Target, an acyl-CoA thioesterase from Bacteroidota: MNPNFKTVSSSHVCISQLMLPSYTNFSGKIHGGYILSLLDQIAFACASKFSGNYCVTASVDTVNFLKPIEVGELVTMKASVNYVGSSSMIVGIRVEAENIQTGIIKHCNSSYFTMVSKDKEGNKAAVPGLILTNLKEVGRFQNCVKQIALKKEKEYQRSIATFGSIESILSENQYNVKVELQ

Starting design, a 66-residue minibinder: GIKKVEIYKEKDLLFLIFFDEDDNIILEFYKKENGKYKKLYTSPFDGVEFEEEVYEVVDYLIKKYL

Backbone model:
């Protein structure tokens, strides 16, 4: 049993950044790699703040790209811990982009990172328990539980069916690729 | 259903890009560890307007994990 419990709100991290032309791709949209690099950073900050330890990304469960982010928009990223295990946390991140001139805000990204707490020796370290203080936080926790269960089911079905299909496609010699799955 | 799959391999990294019939794109990223590929990343992209972004994410993941 974890010795301490912490609220979801104690894990909150919020950053805002103006999207500069130097962050763009050739089409004038903000580079997807830049967006992912910011998500990595805020996930680390959120998990480290909650656990009190150094954290590593064990997996990126989902990064949902919903709407493009454009030059000149004010991007706000809001992260919090939605779920805890023994040494792990799921950090949920919401990304909104505001057109500063009109004030219109769009929901651009929802992301979920599995972070693992580490001690100084690099071993997994326990994290505090999570206190849910309102129905929104309860809903986010329940959604994590559902997504964990669904992810396990999808991976089982996908691994049985999809990799068989992919090997068949590759054997047709239509692509300049080689697959060496073991 | 899936209408197209692109496959990229860079050393021990494997990327699968699925294009469905509704113009959605799903990126899956795997890394080979101890002889087995483990999935580390999934990014659904909601619509064809993200076709450049998916490759930009692949490039970032290559730099991060190689």
């Amino acid at each position: 049993m974890n010795p301490n419990f912490k609220t979801v709100s104690s894990s909150h991290v919020c950053i805002s950044q103006l999207m500069l032309p130097s962050y763009t791709n050739f089409s004038g949209k903000i580079h997807g790699g830049y967006i992912l690099s910011l998500l990595d950073q805020i996930a680390f900050a959120c998990a480290s703040k909650f656990s009190g330890n150094y954290c590593v990304t064990a997996s990126v469960d989902t990064v949902n790209f919903l709407k493009p982010i454009e030059v000149g928009e004010l991007v706000t990223m809001k992260a919090s811990v939605n779920y805890v295990g023994s040494s792990s946390m799921i950090v949920g991140i919401r990304v909104e982009a505001e057109n500063i001139q009109t004030g219109i805000i769009k929901h651009c990204n929802s992301s979920y990172f599995t972070m693992v707490s580490k001690d100084k020796e690099g071993n997994k370290a326990a994290v505090p328990g999570l206190i849910l203080t309102n129905l929104k936080e309860v809903g986010r926790f329940q959604n994590c539980v559902k997504q964990i269960a669904l992810k396990k089911e999808k991976e089982y079905q996908r691994s049985i069916a999809t990799f068989g299909s992919i090997e068949s496609i590759l054997s047709e010699n239509q692509y300049n690729v080689k697959v060496e799955l073991q | 259903g899936i209408k197209k799959v692109e496959i990229y391999k860079e050393k021990d990294l494997l990327f699968l890009i699925f294009f469905d019939e509704d113009d959605n794109i799903i990126l899956e990223f795997y890394k080979k560890e101890n002889g087995k590929y483990k999935k580390l990343y999934t990014s659904p992209f909601d619509g064809v307007e993200f076709e450049e972004e998916v490759y930009e994410v692949v490039d970032y993941l290559i730099k991060k994990y190689l």

The site centres on a target strand running from A58 to F65, flanked by loops and by a helix bearing G32, G33, L36, S37 and D40. The binder's fourth strand and the following loop pair with this strand through backbone hydrogen bonds, while the binder's helix lies against the target helix. Off to one side, binder E28 forms a salt bridge with target R158.

All structures and binding outcomes described here are computed, not measured. Each trial makes substitutions in the template, meaning the best design so far, and is compared with it. Residues belong to the binder unless marked as the target's.

Trial 1 combines F45->M, F50->V, E56->V and L61->K, and the variant underperforms in silico. In the template, both phenylalanines rest on target F65, E56 hydrogen-bonds to target N25 and the backbone of target G32, and L61 touches target L36. The variant cannot be placed reliably, so lost aromatic packing and polar anchoring are only plausible causes.

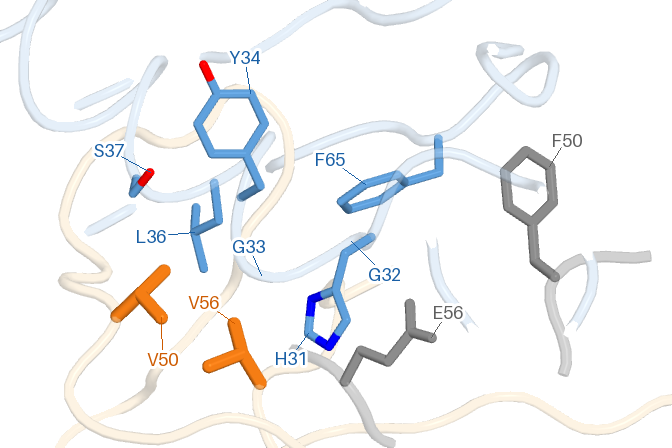
E56->V and F50->V overlaid on the template's pose near target H31, G32 and F65, with old side chains gray, new ones orange and target residues blue. Here and below, any dashes link polar atoms that lie close in one sampled model; the text goes by what most predictions agree on, which may be fewer bonds.

Trial 2, with L40->I, E49->K and L61->H, is predicted to bind worse. L40 originally pairs with the backbone of target V60, and loop residue E49 contacts target K29 and P68. No dependable pose emerges. A lysine beside target K29 may be repelled, and histidine may suit target L36 less well than leucine does.

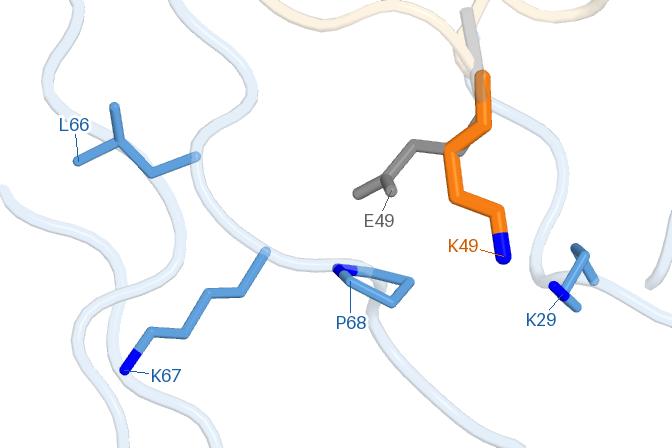
E49->K beside target K29, L66, K67 and P68.

In trial 3, I7->Y, E28->Q, Y41->M and F50->E together underperform in silico. I7 is peripheral, but the other substitutions remove the charge paired with target R158, the ring against target L36, V60 and V63, and the ring against target F65 to P68. With the new pose uncertain, their effects cannot be separated.

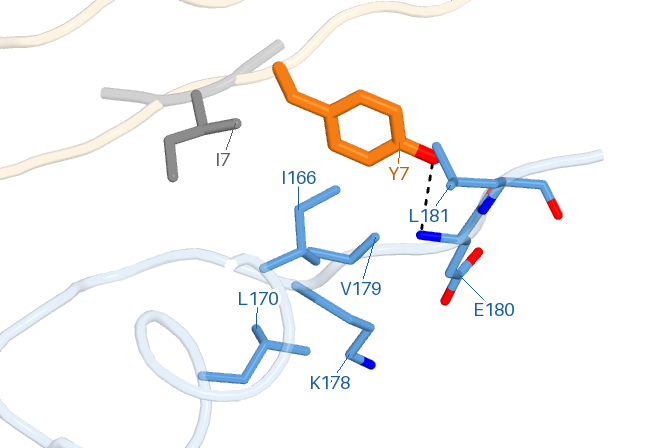
I7->Y near target I166, L170 and V179.

Trial 4 makes F50->R alone, and predicted binding is essentially unchanged. In this loop position, arginine gives up target F65 but still lies along target L66, K67 and P68, adding a hydrogen bond to the backbone of target L66. Its long side chain apparently stands in for much of the ring. The starting design remains the template.

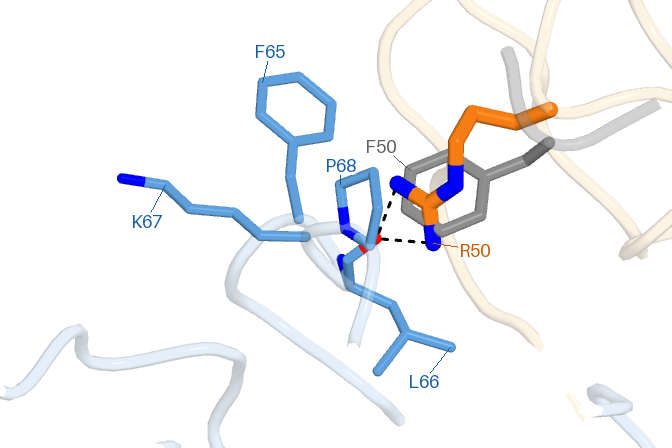
F50->R against target F65, L66, K67 and P68.

Trial 5 makes P44->Y alone, and the variant is predicted to bind far better. Proline, in the fourth strand, touches target T62 and N64 and forms a backbone hydrogen bond with target F65. Tyrosine keeps that bond and also pairs with the backbone of target V63. Proline has no amide hydrogen to donate, so the gain probably reflects more complete strand pairing rather than the aromatic ring. L14 and Y37 also come to rest on target F163. This variant becomes the template.

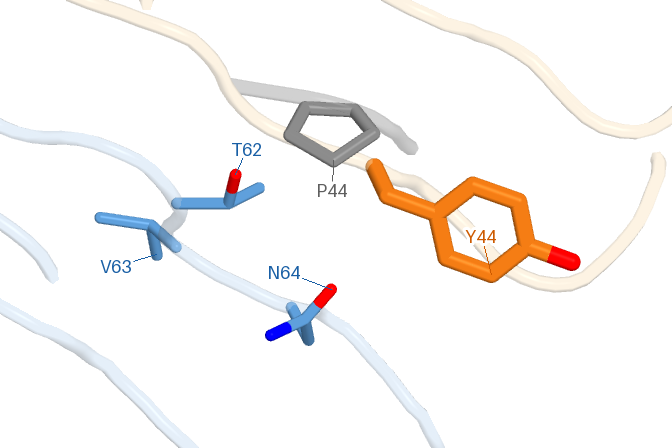
P44->Y alongside target T62, V63 and N64.

Trial 6, D12->N, performs on a par with the template in silico. Neither side chain at this loop position makes lasting contact with the target. L14, Y30 and Y37 lose their contacts with target F163 at no evident cost, suggesting that this patch contributes little. The substitution is not kept.

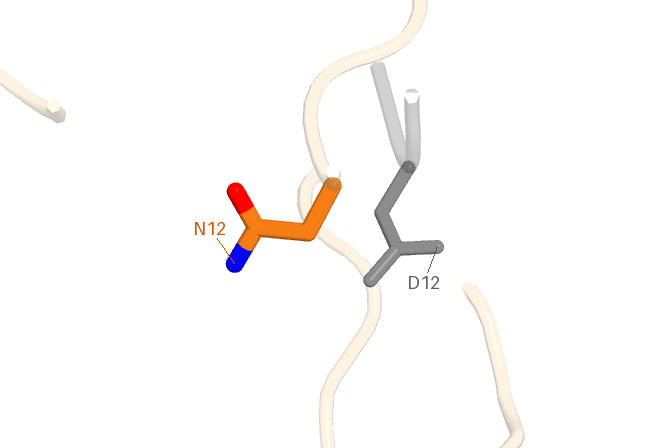
D12->N, with no target residue near enough to be drawn.

With F45->P, D46->E and E49->D, trial 7 underperforms heavily in silico. In the template, F45 leans on target F65, D46 pairs with that residue's backbone, and E49 reaches target K29 and P68. The variant has no reliable placement. Both acidic swaps preserve charge, making distortion of the strand's end by proline a reasonable but untested explanation.

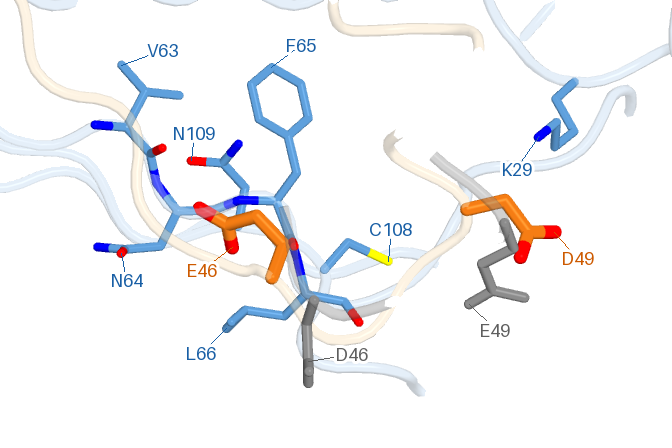
D46->E and E49->D overlaid on the template's pose near target K29, N64, F65 and L66.

Trial 8 introduces Y8->A, E28->K, Y60->F and L61->S and is predicted to bind much worse. Y8 has no stable target contact, and the variant's pose is unresolved. Possible costs are a positive charge facing target R158, loss of the Y60 hydroxyl that bonds to target D40, and loss of the leucine against target L36.

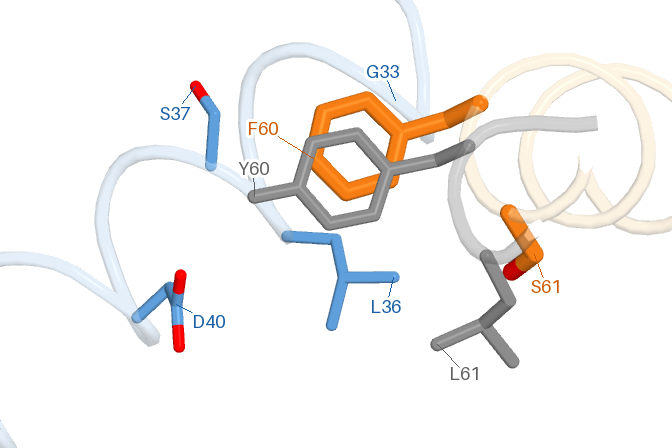
Y60->F and L61->S facing target G33, L36, S37 and D40.

In trial 9, E6->V, S43->V and Y44->D leave predicted binding about level. V6 loses the salt bridge that glutamate makes with target K178, while V43 touches target V63 and F65 as serine does. D44 retains the backbone bonds to target V63 and F65 despite its very different side chain, which supports a mainly backbone role for this position. The template is unchanged.

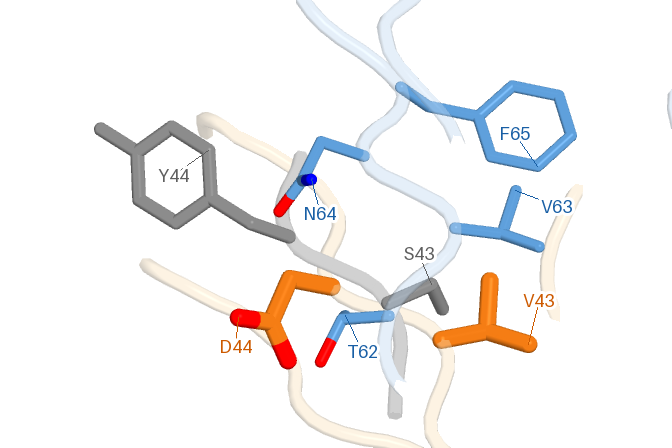
Y44->D and S43->V along target T62 to F65.

Trial 10 carries L40->F, E53->R and Y60->F and underperforms in silico. F40 keeps its backbone bond to target V60 and adds packing against target T57, A58 and S59. On the helix, R53 loses glutamate's salt bridge with target K29, and F60 retains most of its packing but no longer engages target D40. These polar losses may outweigh the added surface.

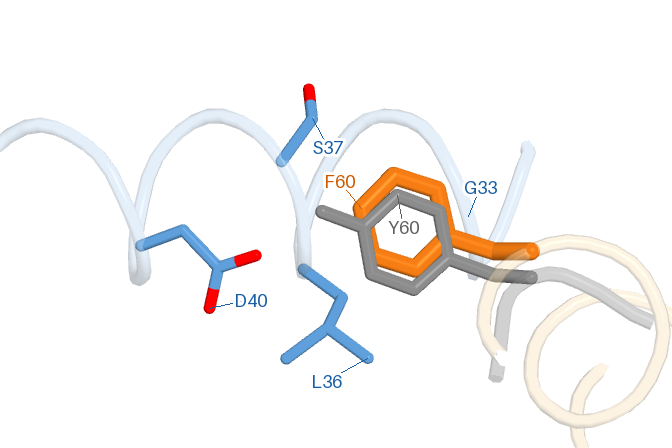
Y60->F opposite target G33, L36, S37 and D40.

Trial 11 carries I26->T, S43->V, E53->Q and V57->S and outperforms the template in silico. Position 26 stays clear of the target, and V43 preserves contact with target V63 and F65. Q53 remains on target G32 without the salt bridge to target K29, and S57 only grazes target G32 and F65, where valine packs. Y41 gains a hydrogen bond to target D40, which may help, but the contacts do not clearly explain the gain. All four substitutions enter the template.

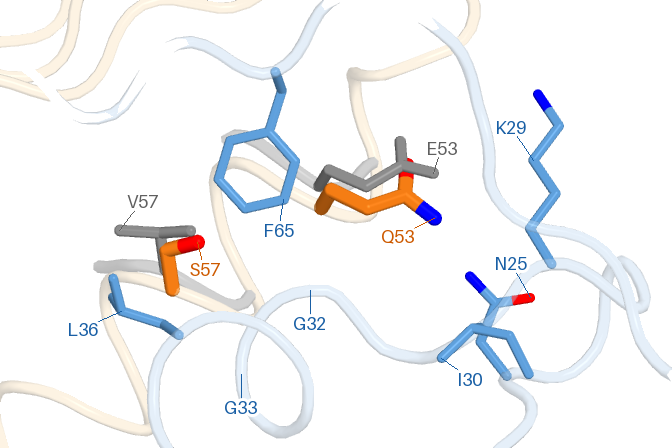
E53->Q and V57->S near target K29, G32, L36 and F65.

Trial 12 applies I7->H, Y41->K and D46->Y, and the result is predicted to bind far worse. Position 7 stays marginal, and Y46 keeps its backbone bond to target F65 while adding contact with target N64. K41 trades tyrosine's packing on target L36 and V60 for salt bridges with target D40 and D61. The binder shifts, with L40 now pairing with target D61 instead of V60. Charge pairing seems a poor replacement for nonpolar packing here.

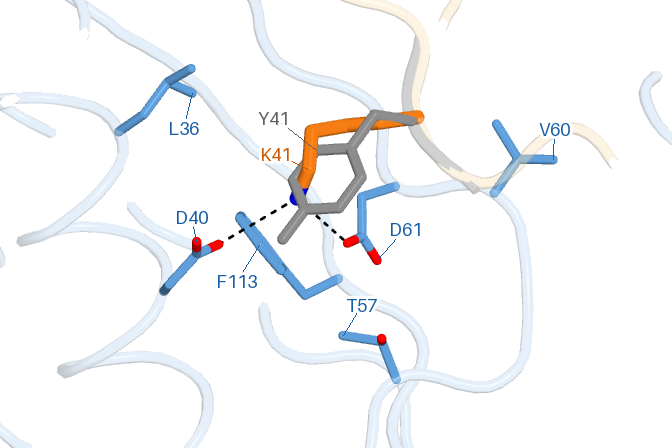
Y41->K among target L36, D40, V60 and D61.

K9->R, L14->F and F18->E, in trial 13, make no appreciable difference in silico and are not retained. R9 gains a hydrogen bond to the backbone of target N173, F14 keeps target L170 but loses target I166, and E18 loses target F163. These contacts between the binder's first two strands and the target's C-terminal region appear tolerant of change.

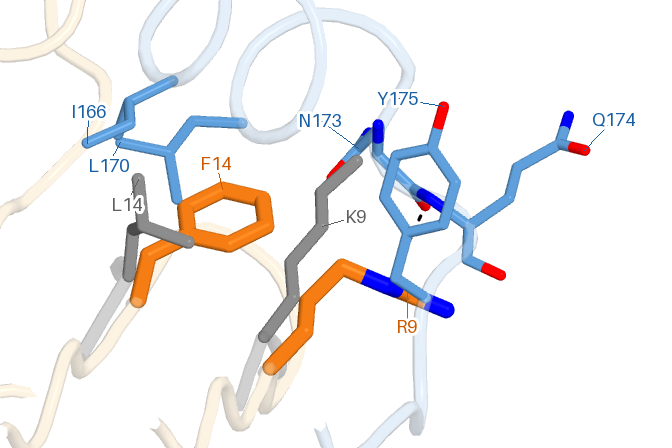
K9->R and L14->F near target I166, L170 and N173.

Trial 14 combines Y37->F, Y44->R, F45->R and F50->L and underperforms by a wide margin in silico. F37 loses contact with target I166, whereas R44 keeps its backbone bonds and R45 still touches target F65. L50 leaves the target's F65 to P68 stretch for target K29, and D46 loses its backbone bond to target F65. The end of the paired strand may be loosening, although no substitution is isolated as the cause.

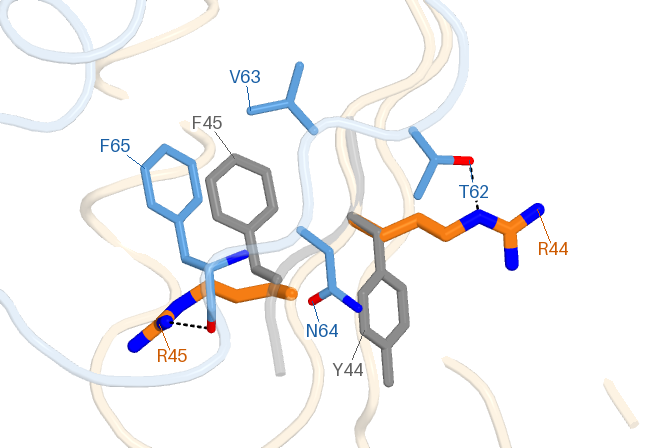
Y44->R and F45->R along target T62 to F65.

In trial 15, Y8->L, D20->K and Y41->W give a design that is predicted to bind better. Neither L8 nor K20 holds a target contact. W41 gives up tyrosine's hydrogen bond to target D40, but keeps target L36 and V60 and extends its packing to target D40, V63 and F113. The larger ring probably fills this mostly nonpolar hollow more completely. The gain comes despite loss of the salt bridge between E28 and target R158, and all three substitutions are carried forward.

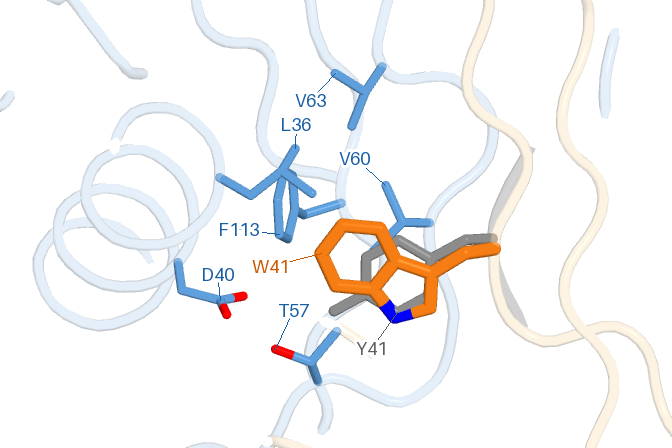
Y41->W among target L36, D40, V60, V63 and F113.

Trial 16, with Y37->D, Y44->Q and D46->V, underperforms in silico. Position 37 is away from the target before and after. Q44 and V46 preserve the backbone bonds, and V46 still touches target L66. Tyrosine's packing on target N64 disappears, but the tolerated D44 of trial 9 also lacks it, so the contacts offer no firm explanation.

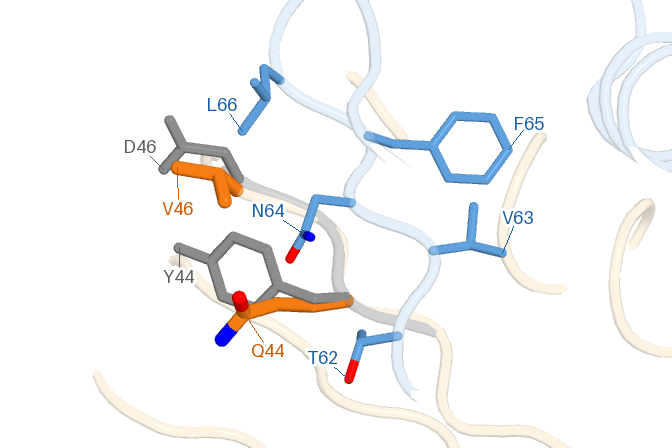
Y44->Q and D46->V beside target T62 to L66.

Trial 17 makes K20->E, W41->Y, Y44->P and E51->I and is predicted to bind much worse. Positions 20 and 51 remain outside the interface. Y41 regains the hydrogen bond to target D40 but loses target L36, V63 and F113, while P44 loses the backbone bond to target V63. The pose shifts, and the returning salt bridge from E28 to target R158 does not compensate. This agrees with the interpretations of trials 5 and 15.

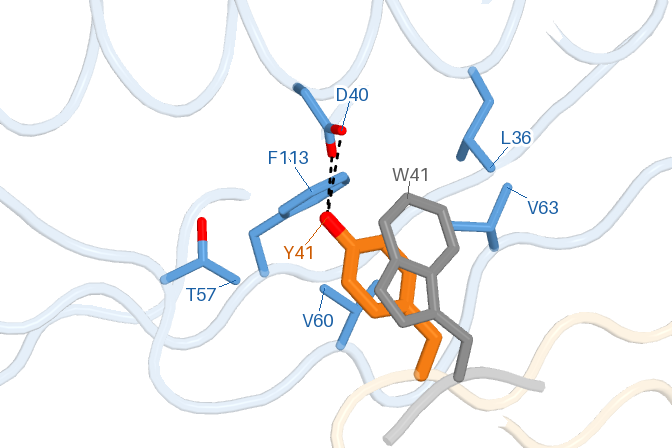
W41->Y among target L36, D40, V60, V63 and F113.

In trial 18, V5->Y, L40->N and Y60->S underperform sharply in silico. Y5 gains contact with target V179, and N40 adds a hydrogen bond to the backbone of target A58 while staying paired with target V60. S60 reaches only target G33, losing tyrosine's packing on target L36 and S37 and its hydrogen bond to target D40. W41 also loses target D40. Reduced contact with the target helix is the likeliest cause.

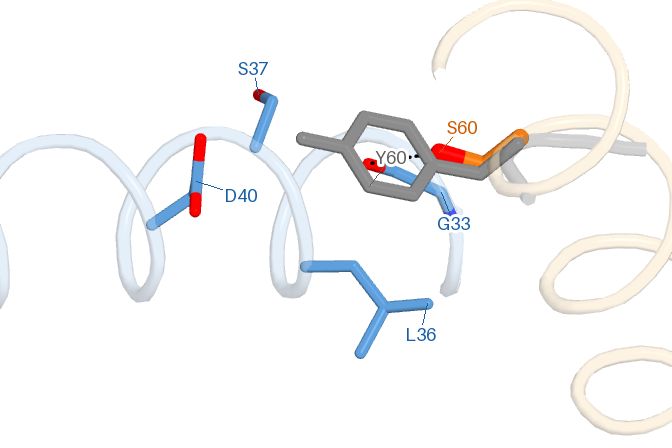
Y60->S opposite target G33, L36, S37 and D40.

The best design overall is that of trial 15, which is predicted to bind far better than the start and has a confidently modelled interface. It carries Y8->L, D20->K, I26->T, Y41->W, S43->V, P44->Y, E53->Q and V57->S.

Final design: GIKKVEILKEKDLLFLIFFKEDDNITLEFYKKENGKYKKLWTVYFDGVEFEEQVYESVDYLIKKYL

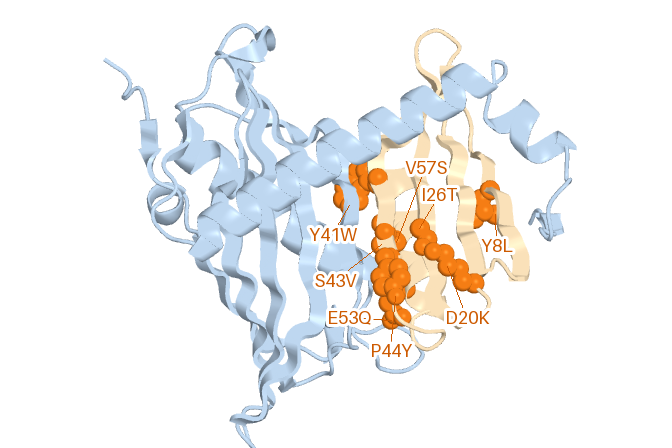
The final complex, with the target pale blue, the binder pale orange and side chains that differ from the start as orange spheres.

Against this target, the predictions chiefly favor backbone pairing of binder positions 40 to 46 with target V60, V63 and F65. Position 44 appears to need a backbone amide hydrogen: replacing proline with tyrosine is the only gain traced to a single substitution, and aspartate is also tolerated in combination. At position 41, the predictions favor a large aromatic side chain, with tryptophan reaching target L36, V60, V63 and F113. At position 60, they favor tyrosine, which covers the target helix and hydrogen-bonds to target D40. The evidence for both aromatic positions comes from combined substitutions.

Around this core, the favored design keeps F45 on target F65 and a large side chain at position 50, where phenylalanine or arginine can lie along target L66 to P68. It also retains polar links from E52, E56 and K64 to target S27, N25 and D40, respectively, though none is tested alone. Contacts with target R158 and F163 appear dispensable. The predictions disfavor proline in the pairing strand, lysine at position 41, and phenylalanine or serine at position 60. Polar replacements for L61 also warrant caution, since every variant carrying one is predicted to bind worse.